# Mutating a minibinder against an MFS transporter

The target is an MFS transporter from Betaproteobacteria.

Target sequence: MSQRTDFAFLHTLRVRWAEVDLQKVVFNGHYLTYFDVAFTEYWRGTGLPGPLEQHAAGQELYARKATIEYHAPARFDDLIEVGVRCVRIGSSSMRFALAIFREAELLITGELVYVFAESATSTPQPVPAAWRQRLASIEKQPIEGLG

Starting binder sequence: SKIFRDDFYFINPDAGNPPLPAAAAEARRSLPRLRREEPGRVTVRQEGDRTIYYYDDPERRLAYLYLFDARGRLLMVAILREYPS

Predicted starting complex, target first:
């Protein structure tokens, strides 16, 4: 089970009215948005090339898969923390584990799988060695598949 | 207790994609039939230039979510499941 201390990176969000249904809980699809926002800030903190630099080089990271597991709902006006950590780097793929906390309570766990690719064709490309090294330097736990 | 798990599979319609896992491939293939045969279980919503379909099957404790671009091409299929723990 994910613990808050597993994450070197946490991004804080406030749950907004537009994100909740009539019963005052977040629509499930909005958790993907929280994941995407948190991933963007995680990536910014790495200092690695962001989407604009990737695009200029004819490259992209595209999402292949996301998984969300629900333990408890987030509610309107909650202050939540979204943890992001890299858990595996394959040849062209990267897997990230995510978790959402409200204070000490684990609300949501999840996974994002991205593929590094040539943007014009979506042809997978090797994840650069510099990216592997930087991500390994950030994470509290070993990343699977480095080598 | 019960575990709810959603799996989202993203599709780039402008490129080759690996095959979807079997459950997602079946969900993708079934939408025309579900719309025709179970219209009361299919909800359609517009989000900007995107079309969202939602199929709910409470007897199987699952739902399907589909996202299409403005040209009618599939961008994402999701399987929303409730599991017994």
């Amino acid at each position: 089970m994910s613990q808050r201390t597993d994450f070197a990176f946490l991004h804080t969000l406030r749950v907004r009215w537009a994100e909740v249904d009539l019963q005052k809980v977040v629509f499930n699809g909005h958790y993907l948005t929280y994941f995407d926002v948190a991933f963007t800030e995680y990536w910014r903190g790495t200092g690695l090339p962001g989407p604009l630099e990737q695009h200029a080089a004819g490259q992209e990271l595209y999402a292949r898969k996301a998984t969300i597991e629900y333990h408890a709902p987030a509610r309107f006006d909650d202050l939540i923390e979204v943890g992001v950590r890299c858990v595996r780097i394959g040849s062209s793929s990267m897997r990230f584990a995510l978790a959402i906390f409200r204070e000490a309570e684990l609300l949501i766990t999840g996974e994002l799988v991205y593929v590094f690719a040539e943007s014009a064709t979506s042809t997978p490309q090797p994840v650069p060695a510099a990216w592997r090294q930087r991500l390994a330097s950030i994470e509290k736990q070993p990343i699977e598949g480095l080598g | 207790s019960k575990i709810f798990r959603d799996d989202f599979y993203f599709i780039n319609p402008d490129a080759g994609n690996p095959p979807l896992p079997a459950a997602a491939a079946e969900a993708r293939r079934s939408l025309p039939r579900l719309r025709r045969e179970e219209p009361g279980r299919v909800t359609v919503r517009q989000e900007g230039d995107r079309t969202i379909y939602y199929y709910d099957d409470p007897e199987r404790r699952l739902a399907y979510l589909y996202l299409f671009d403005a040209r009618g091409r599939l961008l994402m299929v999701a399987i929303l499941r409730e599991y017994p723990s």

All structures and outcomes here are computed predictions, not laboratory measurements.

## Design 1: R5I+D7L+A15L

In the binder's first strand, R5 lies against target T67 and forms a salt bridge with target E69, while D7 hydrogen-bonds to T67. Binder A15, in a loop, touches target S122.

Predicted binding is far weaker than for the starting design, which remains the running best. The variant cannot be placed reliably on the target. Trading polar partners for hydrocarbon is a plausible cause, but the mutations' effects cannot be separated.

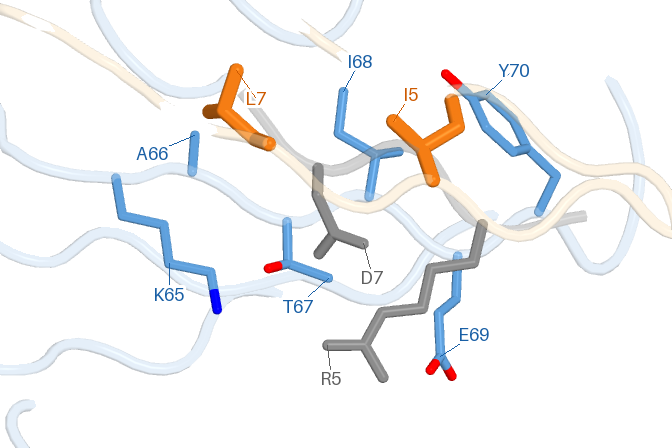
R5I and D7L overlaid on the earlier pose near target K65 to Y70, with old side chains gray, new ones orange and target residues blue. In every panel, a dashed line is a polar contact in that particular model; the text goes by what most predictions agree on, which may be fewer bonds.

## Design 2: R5I+F8N+Y9S

R5I now comes with mutations further along the strand. Binder F8 nestles against target L32, A66 and I68, and binder Y9 rests on target K65.

This design ranks far worse, with no dependable binding geometry. Small polar side chains probably cannot cover the nonpolar surface that the rings cover, although R5I may also contribute.

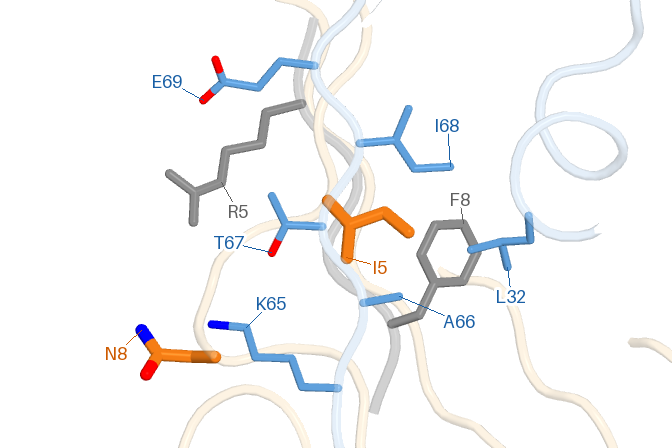
R5I and F8N overlaid on the earlier pose, beside target L32 and K65 to E69.

## Design 3: R5W

Here binder R5 changes alone. Besides contacting target T67 and E69, it sits near the like charge of target K65.

Computed binding goes down. Tryptophan touches E69 but gives up the salt bridge and the T67 contact, suggesting that a large, rigid ring fits this polar spot poorly.

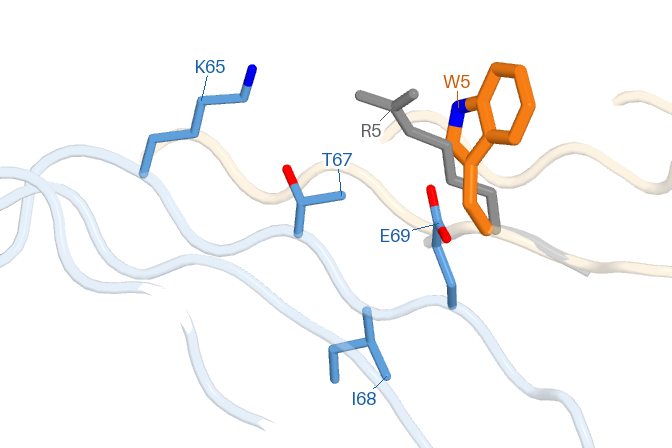
R5W with target K65, T67, I68 and E69.

## Design 4: R5S

A small serine replaces binder R5, the salt-bridge partner of target E69.

The design ranks about the same as the running best. Serine only grazes target T67, I68 and E69, so the salt bridge seems to add little overall, perhaps because repulsion from target K65 offsets it.

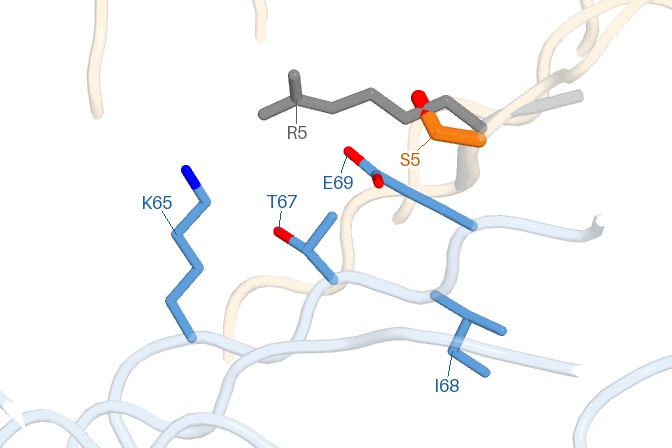
R5S beside target K65, T67, I68 and E69.

## Design 5: P21L

Binder P21 sits in a loop and has no lasting contact with the target.

Predicted binding is essentially unchanged. Leucine also stays off the interface. Nearby binder P18 loses its contact with target R64, which therefore appears dispensable.

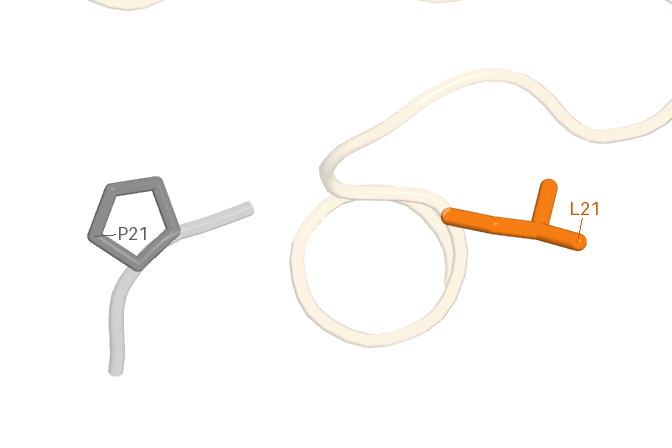
P21L, with the old binder overlaid on the new pose and no target residue near enough to draw.

## Design 6: R5Q

Glutamine, polar but uncharged, takes the place of binder R5 next to target T67 and E69.

Computed binding holds about level. Glutamine lies against both residues without a salt bridge, further evidence that the positive charge is optional.

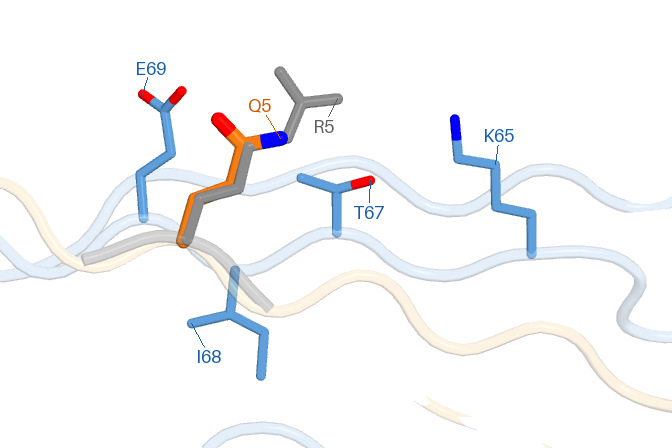
R5Q alongside target K65, T67, I68 and E69.

## Design 7: D7A

Binder D7, which hydrogen-bonds to target T67, is trimmed to alanine.

The variant is expected to be a far weaker binder, and its position on the target is uncertain. Alanine's side chain cannot hydrogen-bond, so the aspartate probably helps anchor the strand. Losing D7 could also be enough to explain design 1.

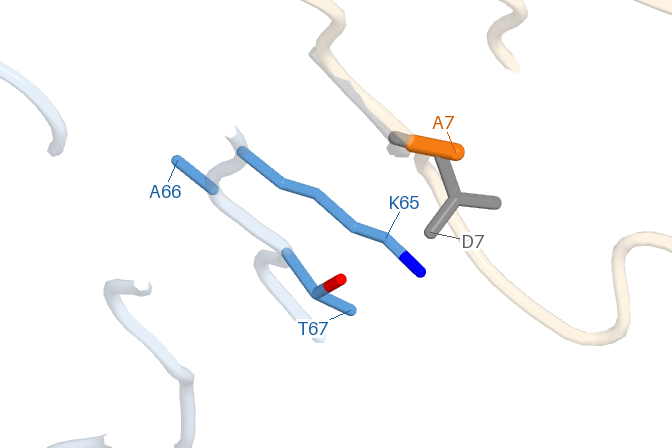
D7A overlaid on the earlier pose, with target K65, A66 and T67.

## Design 8: R5F

Phenylalanine replaces binder R5, which reaches across target T67 and E69.

It ranks worse, leaving the starting design as the running best. The ring touches only E69. Elsewhere, binder F8 and L65 gain contact with target F27, and binder Y54 with target V26, while binder P18 leaves target R64. Since serine and glutamine are tolerated, aromatic bulk is a likelier problem than lost charge.

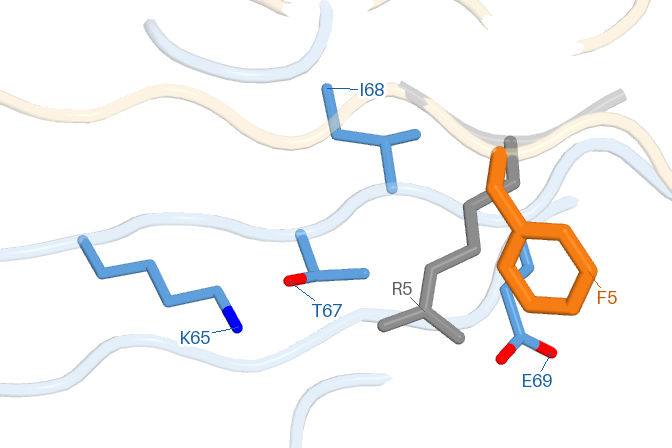
R5F near target K65, T67, I68 and E69.

## Design 9: F4W+R5Y+D6M

These mutations cover binder R5, beside target T67 and E69, and both its neighbors. Binder F4 leans on target Y70 and pairs with its backbone. Binder D6 pairs with the backbone of target I68, and both touches and hydrogen-bonds to Y70.

Predicted binding is weaker. W4 keeps the old contacts, Y5 merely brushes I68, and M6 keeps the backbone pairing but trades Y70 for target N28. Another ring at position 5 or the lost hydrogen bond could be responsible.

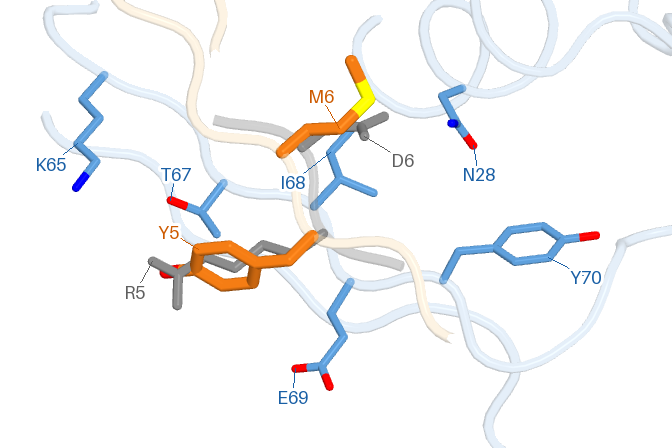
D6M and R5Y with target N28, K65 and T67 to Y70.

## Design 10: D6M+F10E

Binder D6, the hydrogen-bond partner of target Y70, changes together with binder F10. That ring spreads over target A63 through A66, and its backbone pairs with target R64.

Computed binding goes down sharply, and no trustworthy complex emerges. Placing a charge where a ring sat is probably costly, though F10E is never tested apart from D6M.

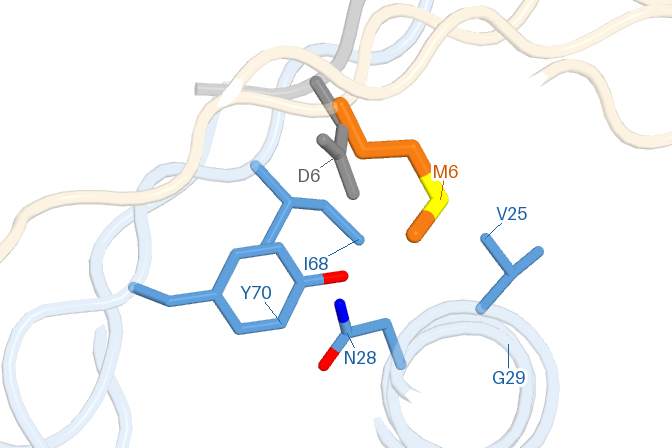
D6M among target V25, N28, G29, I68 and Y70.

## Design 11: D6Q

Binder D6, bonded to target I68 and Y70, now becomes glutamine.

This design ranks better and becomes the running best. Q6 keeps both the backbone pairing and the hydrogen bond to Y70, and also reaches target V26. Binder I52, Y54 and L65 close in on target F27. A longer, neutral side chain that still hydrogen-bonds may let the binder's sheet settle against this nonpolar patch.

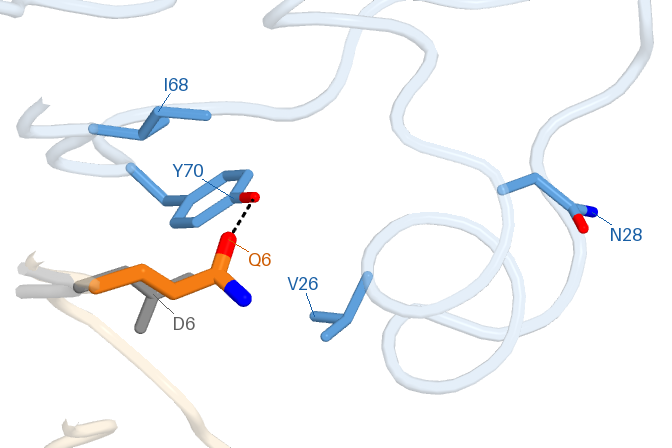
D6Q with target V26, N28, I68 and Y70.

## Design 12: I3R+F4W

With D6Q in place, binder I3 only skims target L22, V26 and Y70, and binder F4 pairs with the Y70 backbone.

Predicted binding is stronger, so both mutations carry forward. R3 touches and hydrogen-bonds to target H71, while W4 keeps the pairing and covers L22 and Y70. Binder D56 gains a hydrogen bond to target Q23, although binder Q6 no longer presses against Y70. The larger ring, the new polar contacts or both could explain the gain.

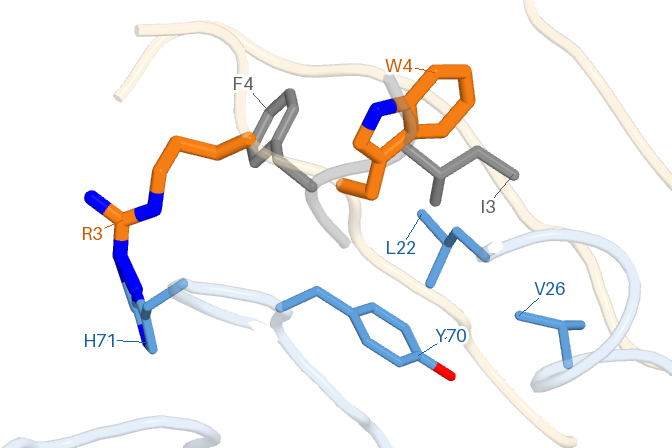
F4W and I3R beside target L22, V26, Y70 and H71.

## Design 13: Y83V

Y83, in the binder's fifth strand, rests against target E69.

Computed binding goes up, making this the running best. Valine has no persistent target contact, but binder L80 now meets target Y70. Removing a bulky ring beside E69 may allow a closer fit nearby.

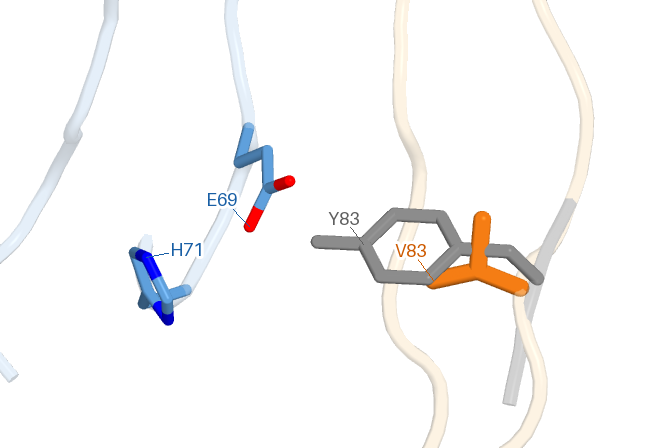
Y83V near target E69 and H71.

## Design 14: Y54L

Y54, in the binder's third strand, contacts target Q23 and F27.

The variant is expected to be a weaker binder and is set aside. Leucine keeps F27 but loses Q23. Binder R45 also loses a hydrogen bond to the F27 backbone, and binder L80 leaves target Y70. In this background, the smaller side chain seems to loosen the surrounding interface.

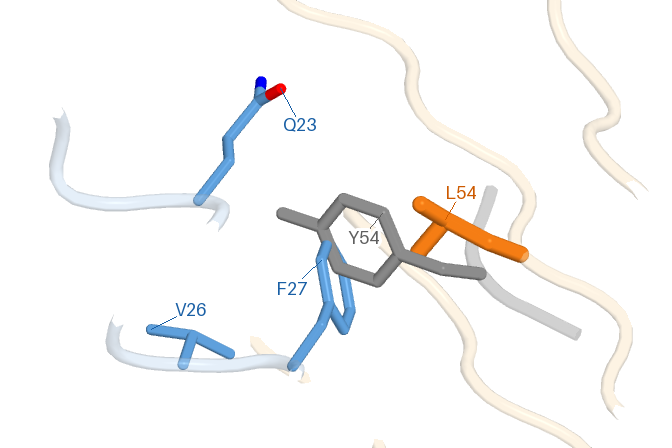
Y54L with target Q23, V26 and F27.

## Design 15: N12D

Binder N12, in the loop after the first strand, hydrogen-bonds to target S122.

The ranking hardly moves, and the running best keeps N12. Aspartate is similar in shape and also bonds to S122, which probably explains the tie.

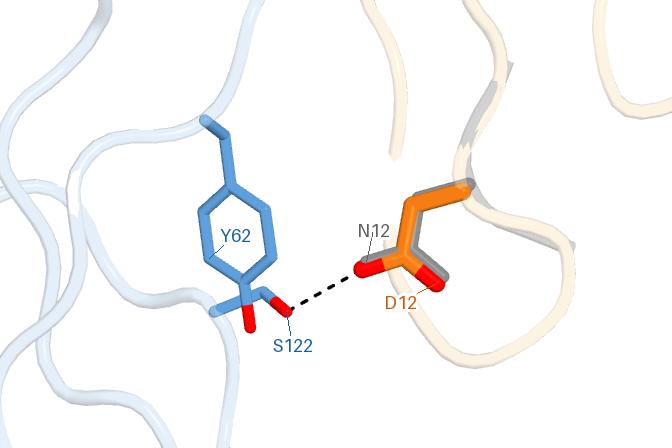
N12D beside target Y62 and S122.

## Design 16: R3I+Y54L+D57N

In the running best, binder R3 touches target H71 and forms a salt bridge with target E69. Binder Y54 contacts target Q23 and F27, while D57, on the same strand, has no stable target contact.

The combination ranks better and is kept. The restored I3 lies against E69, L54 now reaches both Q23 and F27, and N57 stays off the interface. Binder R45 gains a hydrogen bond to target N28, and binder L80 meets target L22. Because Y54L alone ranks worse, its companions presumably either outweigh it or help it fit; the contacts do not settle which.

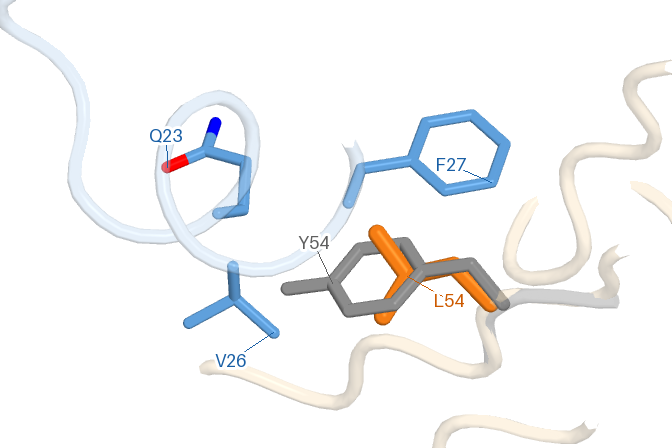
Y54L as modelled in this combination, with target Q23, V26 and F27.

## The overall best and what the target wants

Design 16 is the overall best. It differs from the start by F4W+D6Q+Y54L+D57N+Y83V, ranks far better, and has a confidently predicted interface.

Final binder sequence: SKIWRQDFYFINPDAGNPPLPAAAAEARRSLPRLRREEPGRVTVRQEGDRTIYLYDNPERRLAYLYLFDARGRLLMVAILREVPS

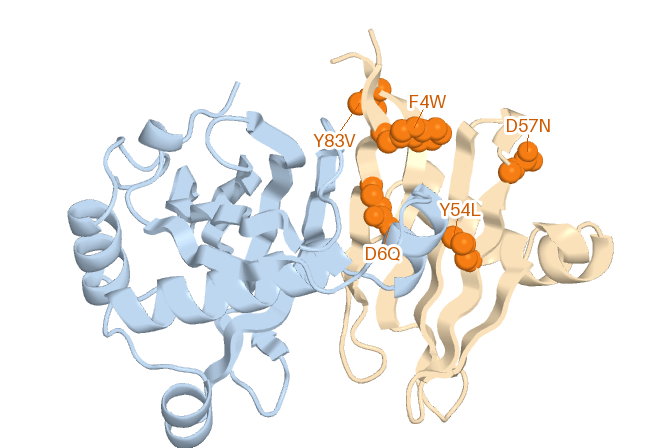
The whole final complex, with the target pale blue, the binder pale orange and side chains that differ from the start as orange spheres.

The predictions favor a first strand whose positions 4, 6, 8 and 10 pair with the backbones of target Y70, I68, A66 and R64. On the binder, single mutations support aspartate at 7, facing target T67 and K65, and glutamine at 6, reaching target V26 and Y70. Aromatic rings at 4, 8, 9 and 10 also appear suitable, although that evidence comes from combined mutations.

The favored design also sets binder T43, R45, I52, L54 and L65 around target F27, and binder L80 against target L22, V26 and Y70. Valine ranks above tyrosine at binder position 83, and position 5 accepts arginine, glutamine or serine.

The predictions disfavor aromatic rings at binder position 5, alanine at 7, Y54L without its companion mutations and, less certainly, polar replacements for the rings at 8 through 10.